Substitutions in a minibinder against UPF0122 protein GX864_03605

The target was UPF0122 protein GX864_03605, from the Terrabacteria group.

Target sequence: MEEIILLNELYDYYGELLTEKQRFYFEKYYFENLTMQEIAEIESVSKNAVSKQLDTIVKKLKDYEDKLKLKNKKENIRKIINKLDQEVQEEIEKHL

Starting binder sequence: GLKEEVLKGLTPKEREAYLELKRRVKENPALAKRPFVVLVFSFHKKNPGASAEELQRMAGSVVAKMRKVMKKRGIKSWAELLQ

Predicted structure:
């Protein structure tokens, strides 16, 4: 559960940095619930090749977050914002 | 129609999740690209004590039914099914 939530969020931030093929693999597997075997059949590759591609893609998404920290920064800012009155919260959210 | 065809044979919890998915896609069409994840989150909200495996199994069951209907009716995209 934590992994699928994390990957969904990382993909929103960094999915555009992946290649079109990498996005295809990620989306079919994580967003559409195709098995690795089903993806392998579509792409005419081995199941092992699909597994290695998915591992590479997940590693890339996590590495982007490790270097850029966009998810972490937004989460921390929102924790601070939640302590403020609503008018201030709304004005700050306009600029994030 | 398509809605009734997908609902046929689904459990009450699965039906509720499918209808919620349709509603959310109507409000935010970008969600049509990730039906499985949206269903997992919907099941998680309604079943906070359920294991990750159980939530994914339930969401997978709904997605499998959606695919079956799409194949039968010649529908090629989630967005077309969920409109």
């Amino acid at each position: 559960m934590e992994e699928i939530i994390l990957l969904n969020e990382l993909y929103d931030y960094y999915g555009e940095l992946l290649t079109e093929k990498q996005r295809f693999y990620f989306e079919k597997y994580y967003f559409e619930n195709l098995t690795m075997q089903e993806i392998a059949e579509i792409e005419s590759v081995s199941k092992n090749a699909v597994s290695k591609q998915l591992d590479t893609i997940v590693k890339k998404l996590k590495d982007y977050e490790d270097k850029l920290k966009l998810k972490n920064k937004k989460e921390n800012i929102r924790k601070i914002i939640n302590k403020l009155d609503q008018e201030v919260q709304e004005e700050i959210e306009k600029h994030l | 129609g398509l809605k009734e065809e997908v609902l046929k044979g689904l459990t009450p919890k699965e039906r509720e999740a499918y209808l919620e998915l349709k509603r959310r896609v109507k409000e935010n069409p970008a969600l049509a690209k990730r039906p499985f994840v949206v269903l997992v989150f919907s099941f998680h909200k309604k079943n906070p004590g359920a294991s990750a495996e159980e939530l994914q199994r339930m969401a997978g069951s709904v997605v499998a039914k959606m695919r079956k209907v799409m194949k039968k009716r010649g529908i090629k995209s989630w967005a077309e099914l969920l409109q």

All structures and binding outcomes here were predicted by computation, and none was measured.

1. The first candidate made K13->R, R34->L, A50->V and V63->G in the starting binder, which served as the template, the best design so far. Its complex with the target was predicted to be far looser. The binder's loop residue R34 had formed a hydrogen bond with target N8 and a salt bridge with target D12, and had rested against target F31. The other three positions had made little or no contact, making R34 the main suspect. The candidate could not be placed reliably on the target.

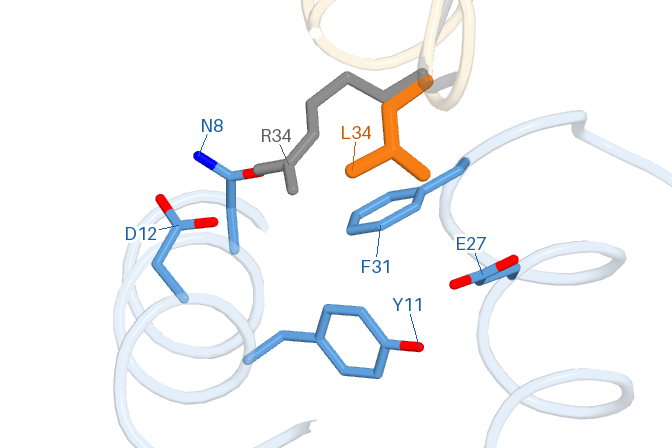
R34->L, overlaid on the template's pose, with the old side chain gray, the new one orange, and target N8, Y11, D12, E27 and F31 blue. Each close-up shows one of several predicted models, with close polar atoms joined by dashes; a bond that most other predictions lack is treated as absent in the text.

2. The modelled grip of the F36->Y, R67->M variant loosened sharply. Binder F36, in helix 4, had shared a backbone hydrogen bond with target F31 and lain against target E32 and N33. Binder R67, in helix 5, had hydrogen-bonded to the backbone of target E32, which a methionine side chain cannot do. No dependable arrangement emerged, and either substitution could have been responsible.

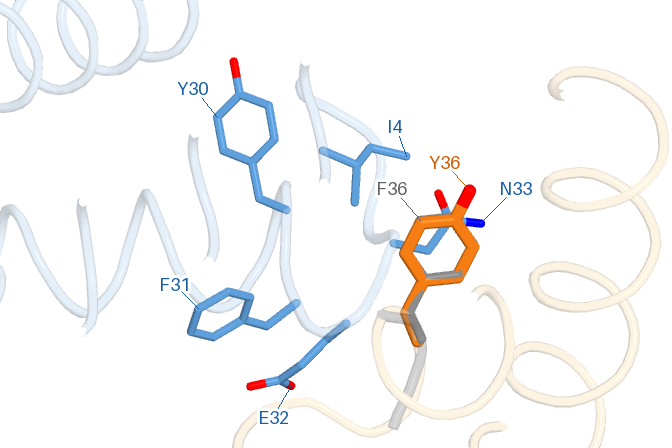
F36->Y beside target I4, Y30, F31, E32 and N33.

3. With R34->L, F36->E, V37->I and F41->I in place, the binder was predicted to underperform the template badly. In its helix 4, V37 had contacted target I4, N8 and F31, and F41 had contacted target M1, I5 and N8. The candidate, whose placement was uncertain, reshaped this largely nonpolar patch, removed binder R34 and risked charge repulsion from target E32. These effects could not be separated.

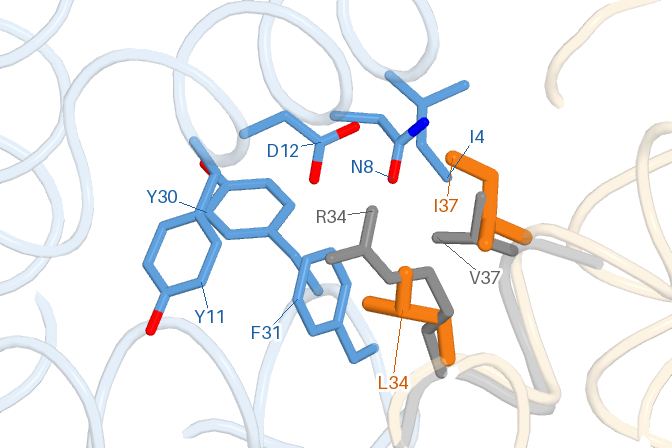
V37->I and R34->L, overlaid on the template's pose, near target I4, N8, D12 and F31.

4. Bearing H44->L and G60->M, the binder was computed to bind much less strongly. Its H44, in helix 4, had leaned on target M1, while its G60, in helix 5, had grazed target N33. Methionine may have needed more room than glycine left, but there was no trustworthy complex in which to check.

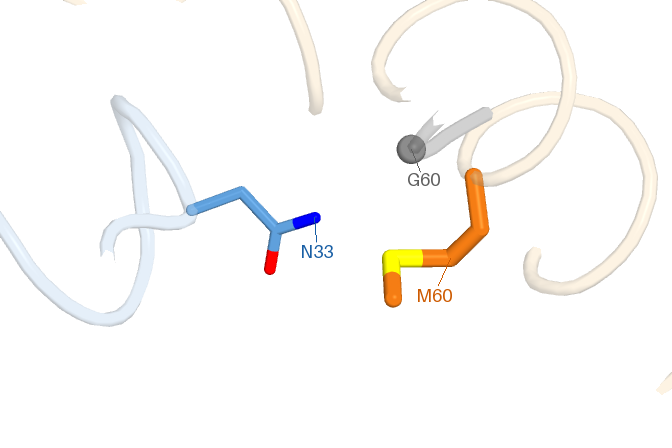
G60->M beside target N33.

5. For the K33->R variant, binding was expected to be stronger than the template's. Binder K33, in helix 3, had only brushed target F31 and E32, whereas arginine formed a salt bridge with target E27. Its longer reach and broad charged group probably suited that carboxylate. This candidate became the template.

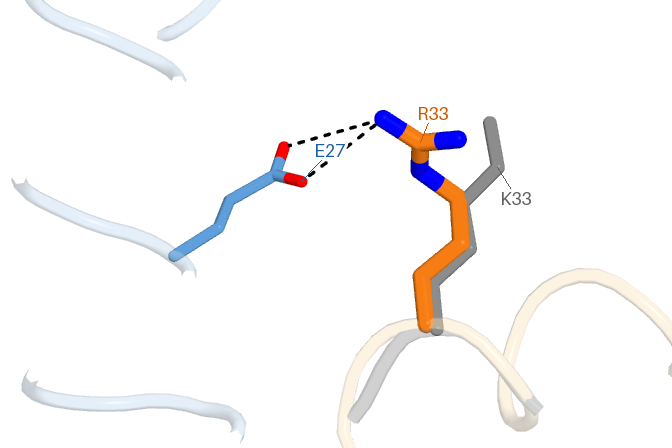
K33->R beside target E27.

6. The predicted affinity of the R34->L variant came out far behind the template's. This time the substitution stood alone, and it was enough to leave the binder without a credible placement. Leucine could in principle cover target F31, but it offers neither a charge for target D12 nor a hydrogen bond for target N8, suggesting that those polar contacts anchored the loop.

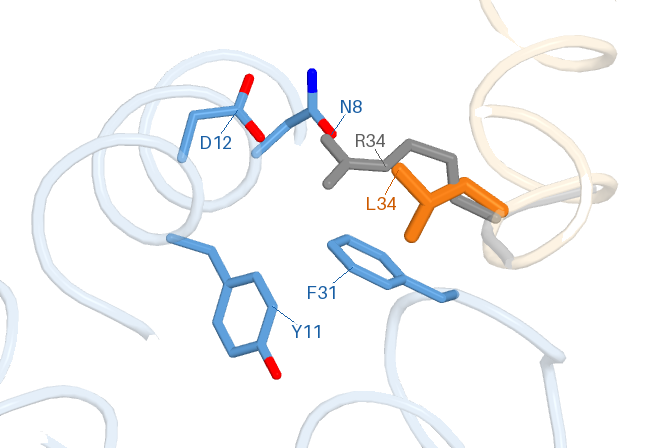
R34->L, overlaid on the template's pose, near target N8, Y11, D12 and F31.

7. The complex with the binder bearing H44->E and L55->F was modelled as much looser than the template's. Binder H44 and L55, the latter in helix 5, had both rested on target M1. Now the binder shifted, its glutamate scarcely reaching target I5 and its phenylalanine finding no steady partner. Binder F41 also lost target M1, and binder Q56 lost target I4. Added bulk, or negative charge near the target's acidic N-terminus, may have caused the shift.

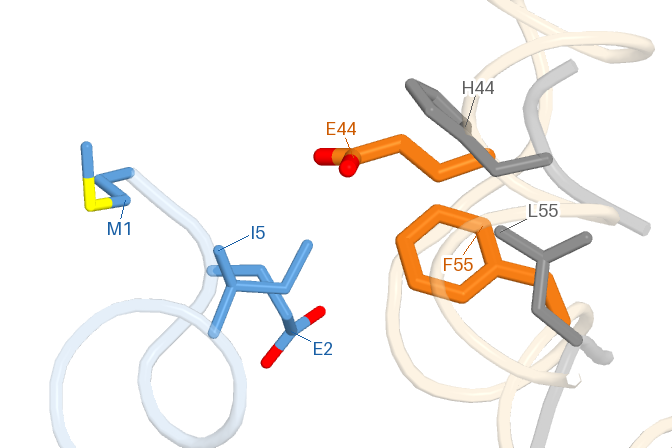
H44->E and L55->F near target M1, E2 and I5.

8. The predicted grip of the H44->Q, A52->G variant tightened. Binder H44 and A52, the latter in helix 5, had contacted target M1. Their replacements only skimmed target E2, with Q44 also grazing target I5. Binder V40, F41 and L55 let go of target M1 too, while binder F36, V37 and V40 gained packing against target I4. The pair may have helped helix 4 settle onto that isoleucine, and both substitutions were carried forward.

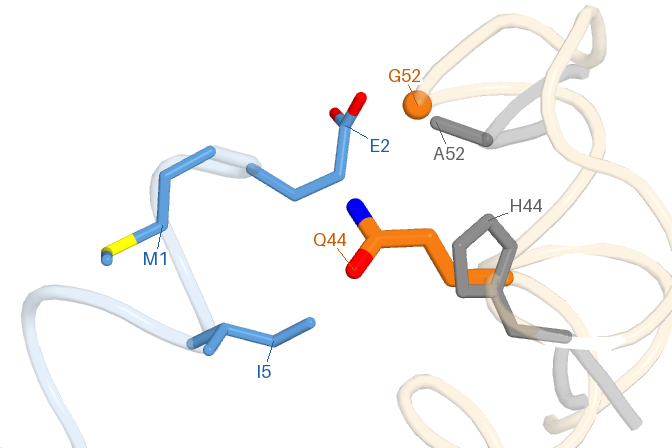
H44->Q and A52->G near target M1, E2 and I5.

9. With R33->K in place, the binder appeared to match the template in predicted binding. In this comparison, both arginine and lysine merely brushed target F31 and E32, and neither showed the salt bridge to target E27. That bridge may therefore have been an intermittent contact. The template kept R33.

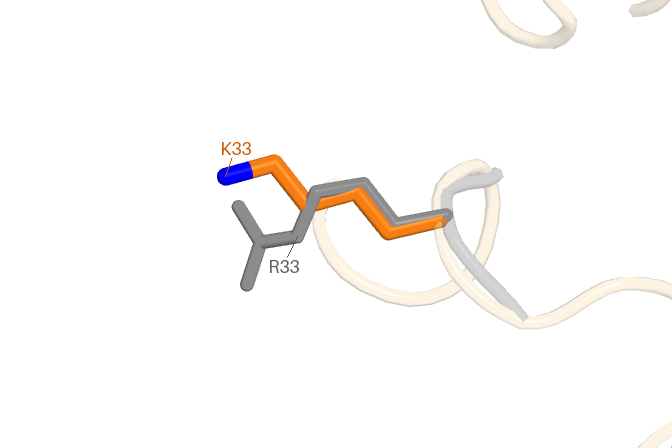
R33->K, with no target residue close enough to draw.

10. Bearing R23->K, the binder was predicted to bind with about the same strength. Neither side chain at this helix 2 position made lasting contact with the target, and the charge was preserved, so the interface had little reason to respond. R23 stayed in the template.

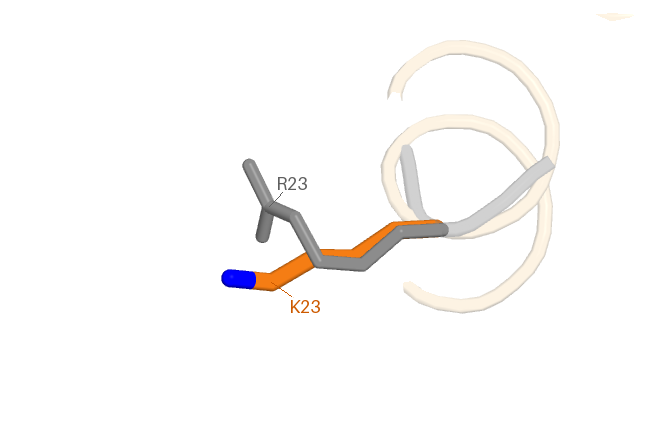
R23->K, with no target residue within drawing range.

11. For the variant with V6->I, F36->S, F41->M and Q56->R, expected binding was stronger than the template's. In binder helix 5, Q56 had hardly reached target I4. R56 hydrogen-bonded to the backbones of target Y29 and L34, lay against target Y29 and N33, and bonded to that N33 through its own backbone. Binder S36 gave up phenylalanine's contact with target I4 but kept those with target F31, E32 and N33, adding a hydrogen bond to the last. Binder M41 still met target I5, and position 6, in helix 1, still had no steady contact. Elsewhere, binder V63 gained target N33 and binder V37 lost target I4. The new hydrogen bonds plausibly explained the gain, though no substitution was isolated. All four entered the template.

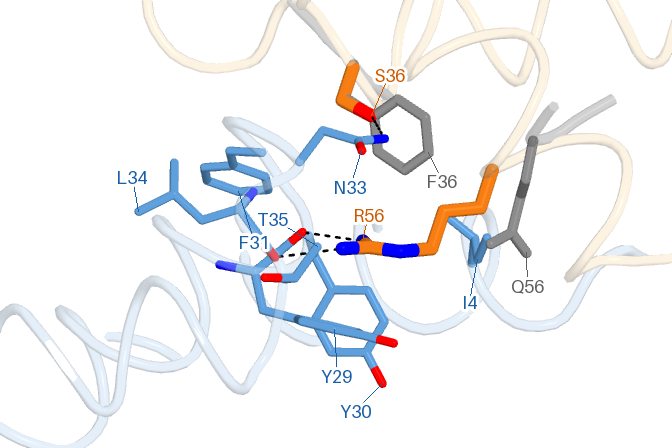
F36->S and Q56->R near target I4, Y29, F31, N33 and L34.

12. The computed affinity of the variant with R33->E, R34->I, V40->G and L55->A fell far behind the template's. In the template, R33 and R34 had formed salt bridges with target E27 and D12 respectively, while V40 met target I4 and L55 met target E2. Reversing one charge, removing another and trimming two nonpolar side chains probably undermined all these contacts, and no convincing complex remained.

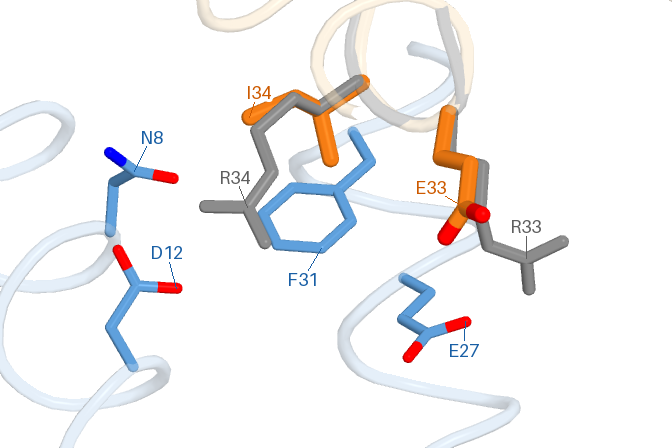
R34->I and R33->E, overlaid on the template's pose, near target N8, D12, E27 and F31.

13. The complex formed with the V63->A binder was predicted to be about as tight as the template's. In binder helix 5, valine had pressed against target N33, whereas alanine only grazed target E32 and N33. Binder R56 gained a hydrogen bond to target Y29. Either this offset the lost packing or that packing mattered little. The template retained V63.

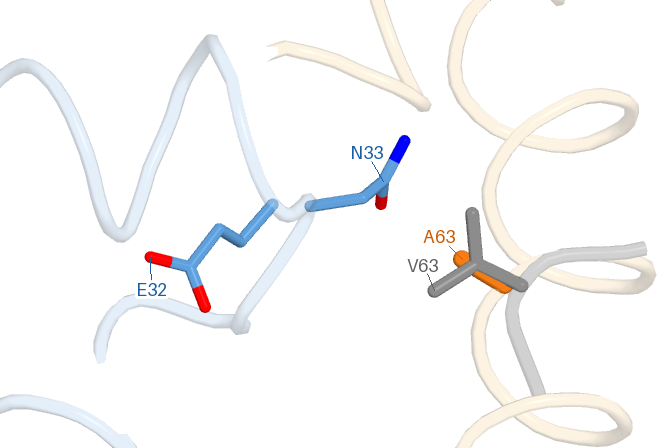
V63->A beside target E32 and N33.

14. The modelled grip of the variant carrying S36->F, Q44->M, G52->P and R57->K loosened greatly. Restoring binder F36 recovered contact with target I4 but removed serine's hydrogen bond to target N33. Binder M44 met target I5, binder P52 met target M1, and binder position 57 remained without a steady partner. Meanwhile binder V40 traded target I4 for M1, and binder R56 lost its hydrogen bond and packing with target Y29. This suggested that the gains of candidates 8 and 11 had been partly undone.

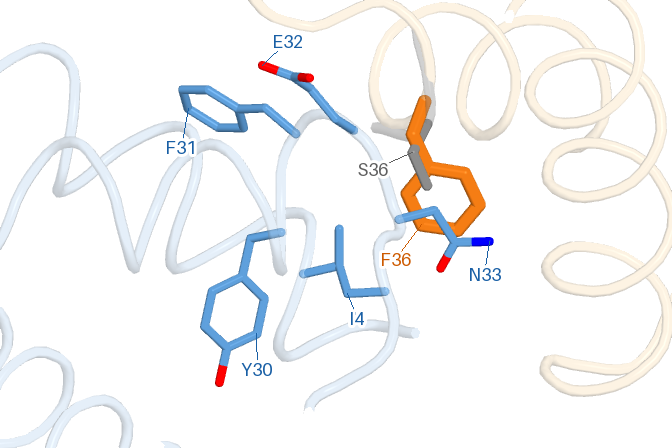
S36->F beside target I4, Y30, F31, E32 and N33.

15. With V40->T and R56->F in place, the binder was predicted to fall well short of the template. Its T40 lost valine's contact with target I4, and its S36 stopped packing against target N33. Binder F56 touched target I4, Y29, Y30 and N33 and kept its own backbone bond, but its ring could not donate hydrogen bonds to the backbones of target Y29 and L34. Broader packing apparently did not repay the combined losses.

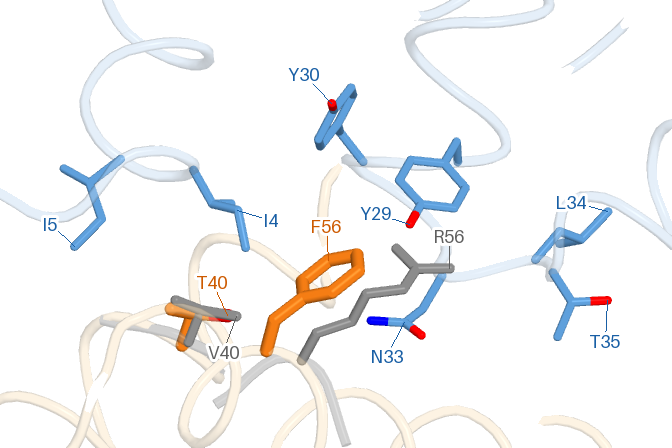
R56->F and V40->T near target I4, Y29, Y30, N33 and L34.

16. Bearing P35->N and V63->H, the binder was expected to bind far less strongly. Its position 35, in helix 4, grazed target F31 before and after. Histidine kept valine's contact with target N33 and added packing and a hydrogen bond at target E32, through that residue's backbone. Binder V37 regained target I4. However, binder S36 lost packing against target E32 and N33 and exchanged its bond to N33 for bonds to the backbones of target F31 and N33. Disturbing the serine or losing proline's rigidity may have outweighed the additions.

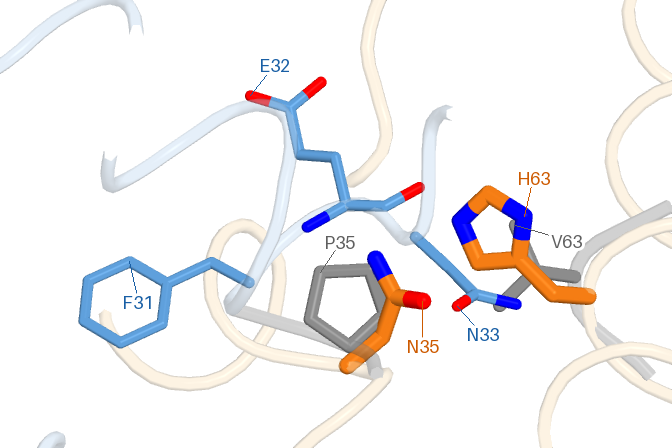
V63->H and P35->N near target F31, E32 and N33.

17. For the R34->L, L55->F variant, predicted binding was much weaker than the template's. The binder gave up the arginine that held target N8, D12 and F31 and the leucine that met target E2, and its position became uncertain. Candidate 6 suggested that R34->L could account for this alone, so little was learned about the phenylalanine.

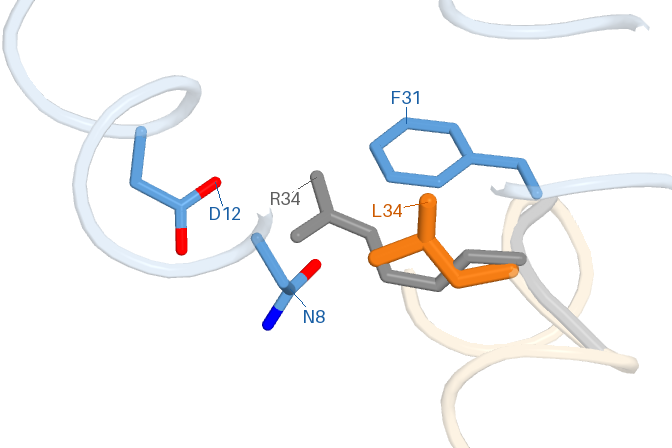
R34->L, overlaid on the template's pose, near target N8, D12 and F31.

18. The modelled affinity of the variant with R34->N, M41->F, L55->R and R56->Y came out far behind. Asparagine, though polar, lacks arginine's reach and its charge for target D12, and tyrosine was unlikely to reproduce both bonds to the backbones of target Y29 and L34. The binder residues facing target I5 and E2 changed as well, and without a reliable complex the blame could not be divided.

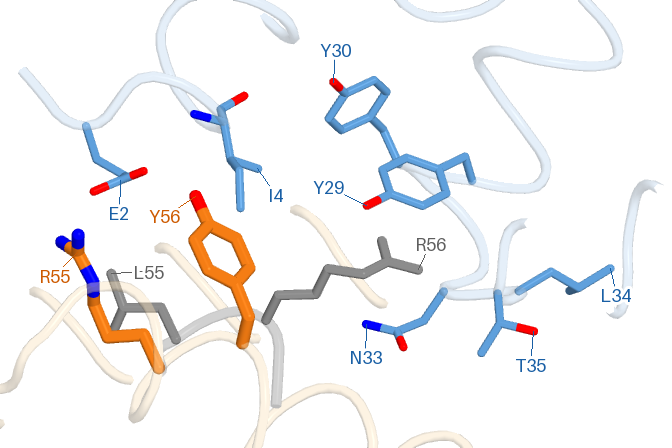
R56->Y and L55->R, overlaid on the template's pose, near target E2, Y29, N33 and L34.

19. The complex with the binder bearing only R34->L was predicted to be far looser than the template's. As in candidate 6, removing the arginine that engaged target N8, D12 and F31 left no dependable placement. The contacts acquired since then apparently could not stand in for it.

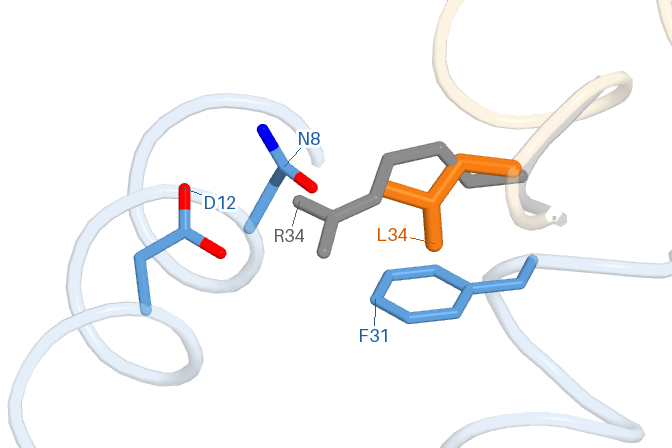
R34->L, set on the template's pose, beside target N8, D12 and F31.

The best design overall was candidate 11, which carried V6->I, K33->R, F36->S, F41->M, H44->Q, A52->G and Q56->R. It was predicted to bind far better than the starting binder, with a confidently modelled interface.

Final binder sequence: GLKEEILKGLTPKEREAYLELKRRVKENPALARRPSVVLVMSFQKKNPGASGEELRRMAGSVVAKMRKVMKKRGIKSWAELLQ

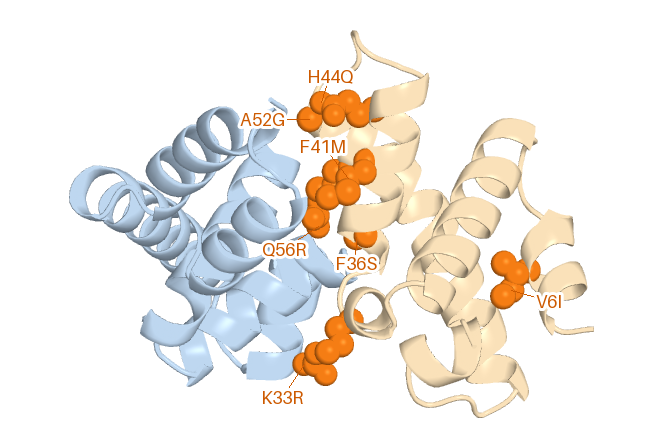
The whole final complex, with the target pale blue, the binder pale orange and the side chains that differ from the start as orange spheres.

The predictions most clearly favored arginine at binder position 34, where one side chain supplied a charge for target D12, a hydrogen bond for target N8 and packing for target F31. Every candidate that replaced it fared far worse, although only leucine was tested alone. Arginine at binder position 33, facing target E27, helped once but was later matched by lysine.

Along target residues Y29 to L34, the predictions favored hydrogen-bonding side chains: a small serine at binder position 36 and a long arginine at 56, which arrived together in a larger set. Binder R67 and W78 held target E32, though neither was probed alone. Nonpolar binder V37, V40 and M41 covered target I4, I5, N8 and F31, with binder L55 against target E2. The binder's Q44 and G52 were favored as a pair, coinciding with a move from target M1 toward I4, while its position 63 accepted valine or alanine.

Besides loss of binder R34, the predictions disfavored combinations that put an aromatic ring at binder position 56, shrank V40 or made it polar, replaced L55, or added bulk at 60 or 63. Those warnings all came from candidates with several substitutions, so they were less certain than the case for keeping R34.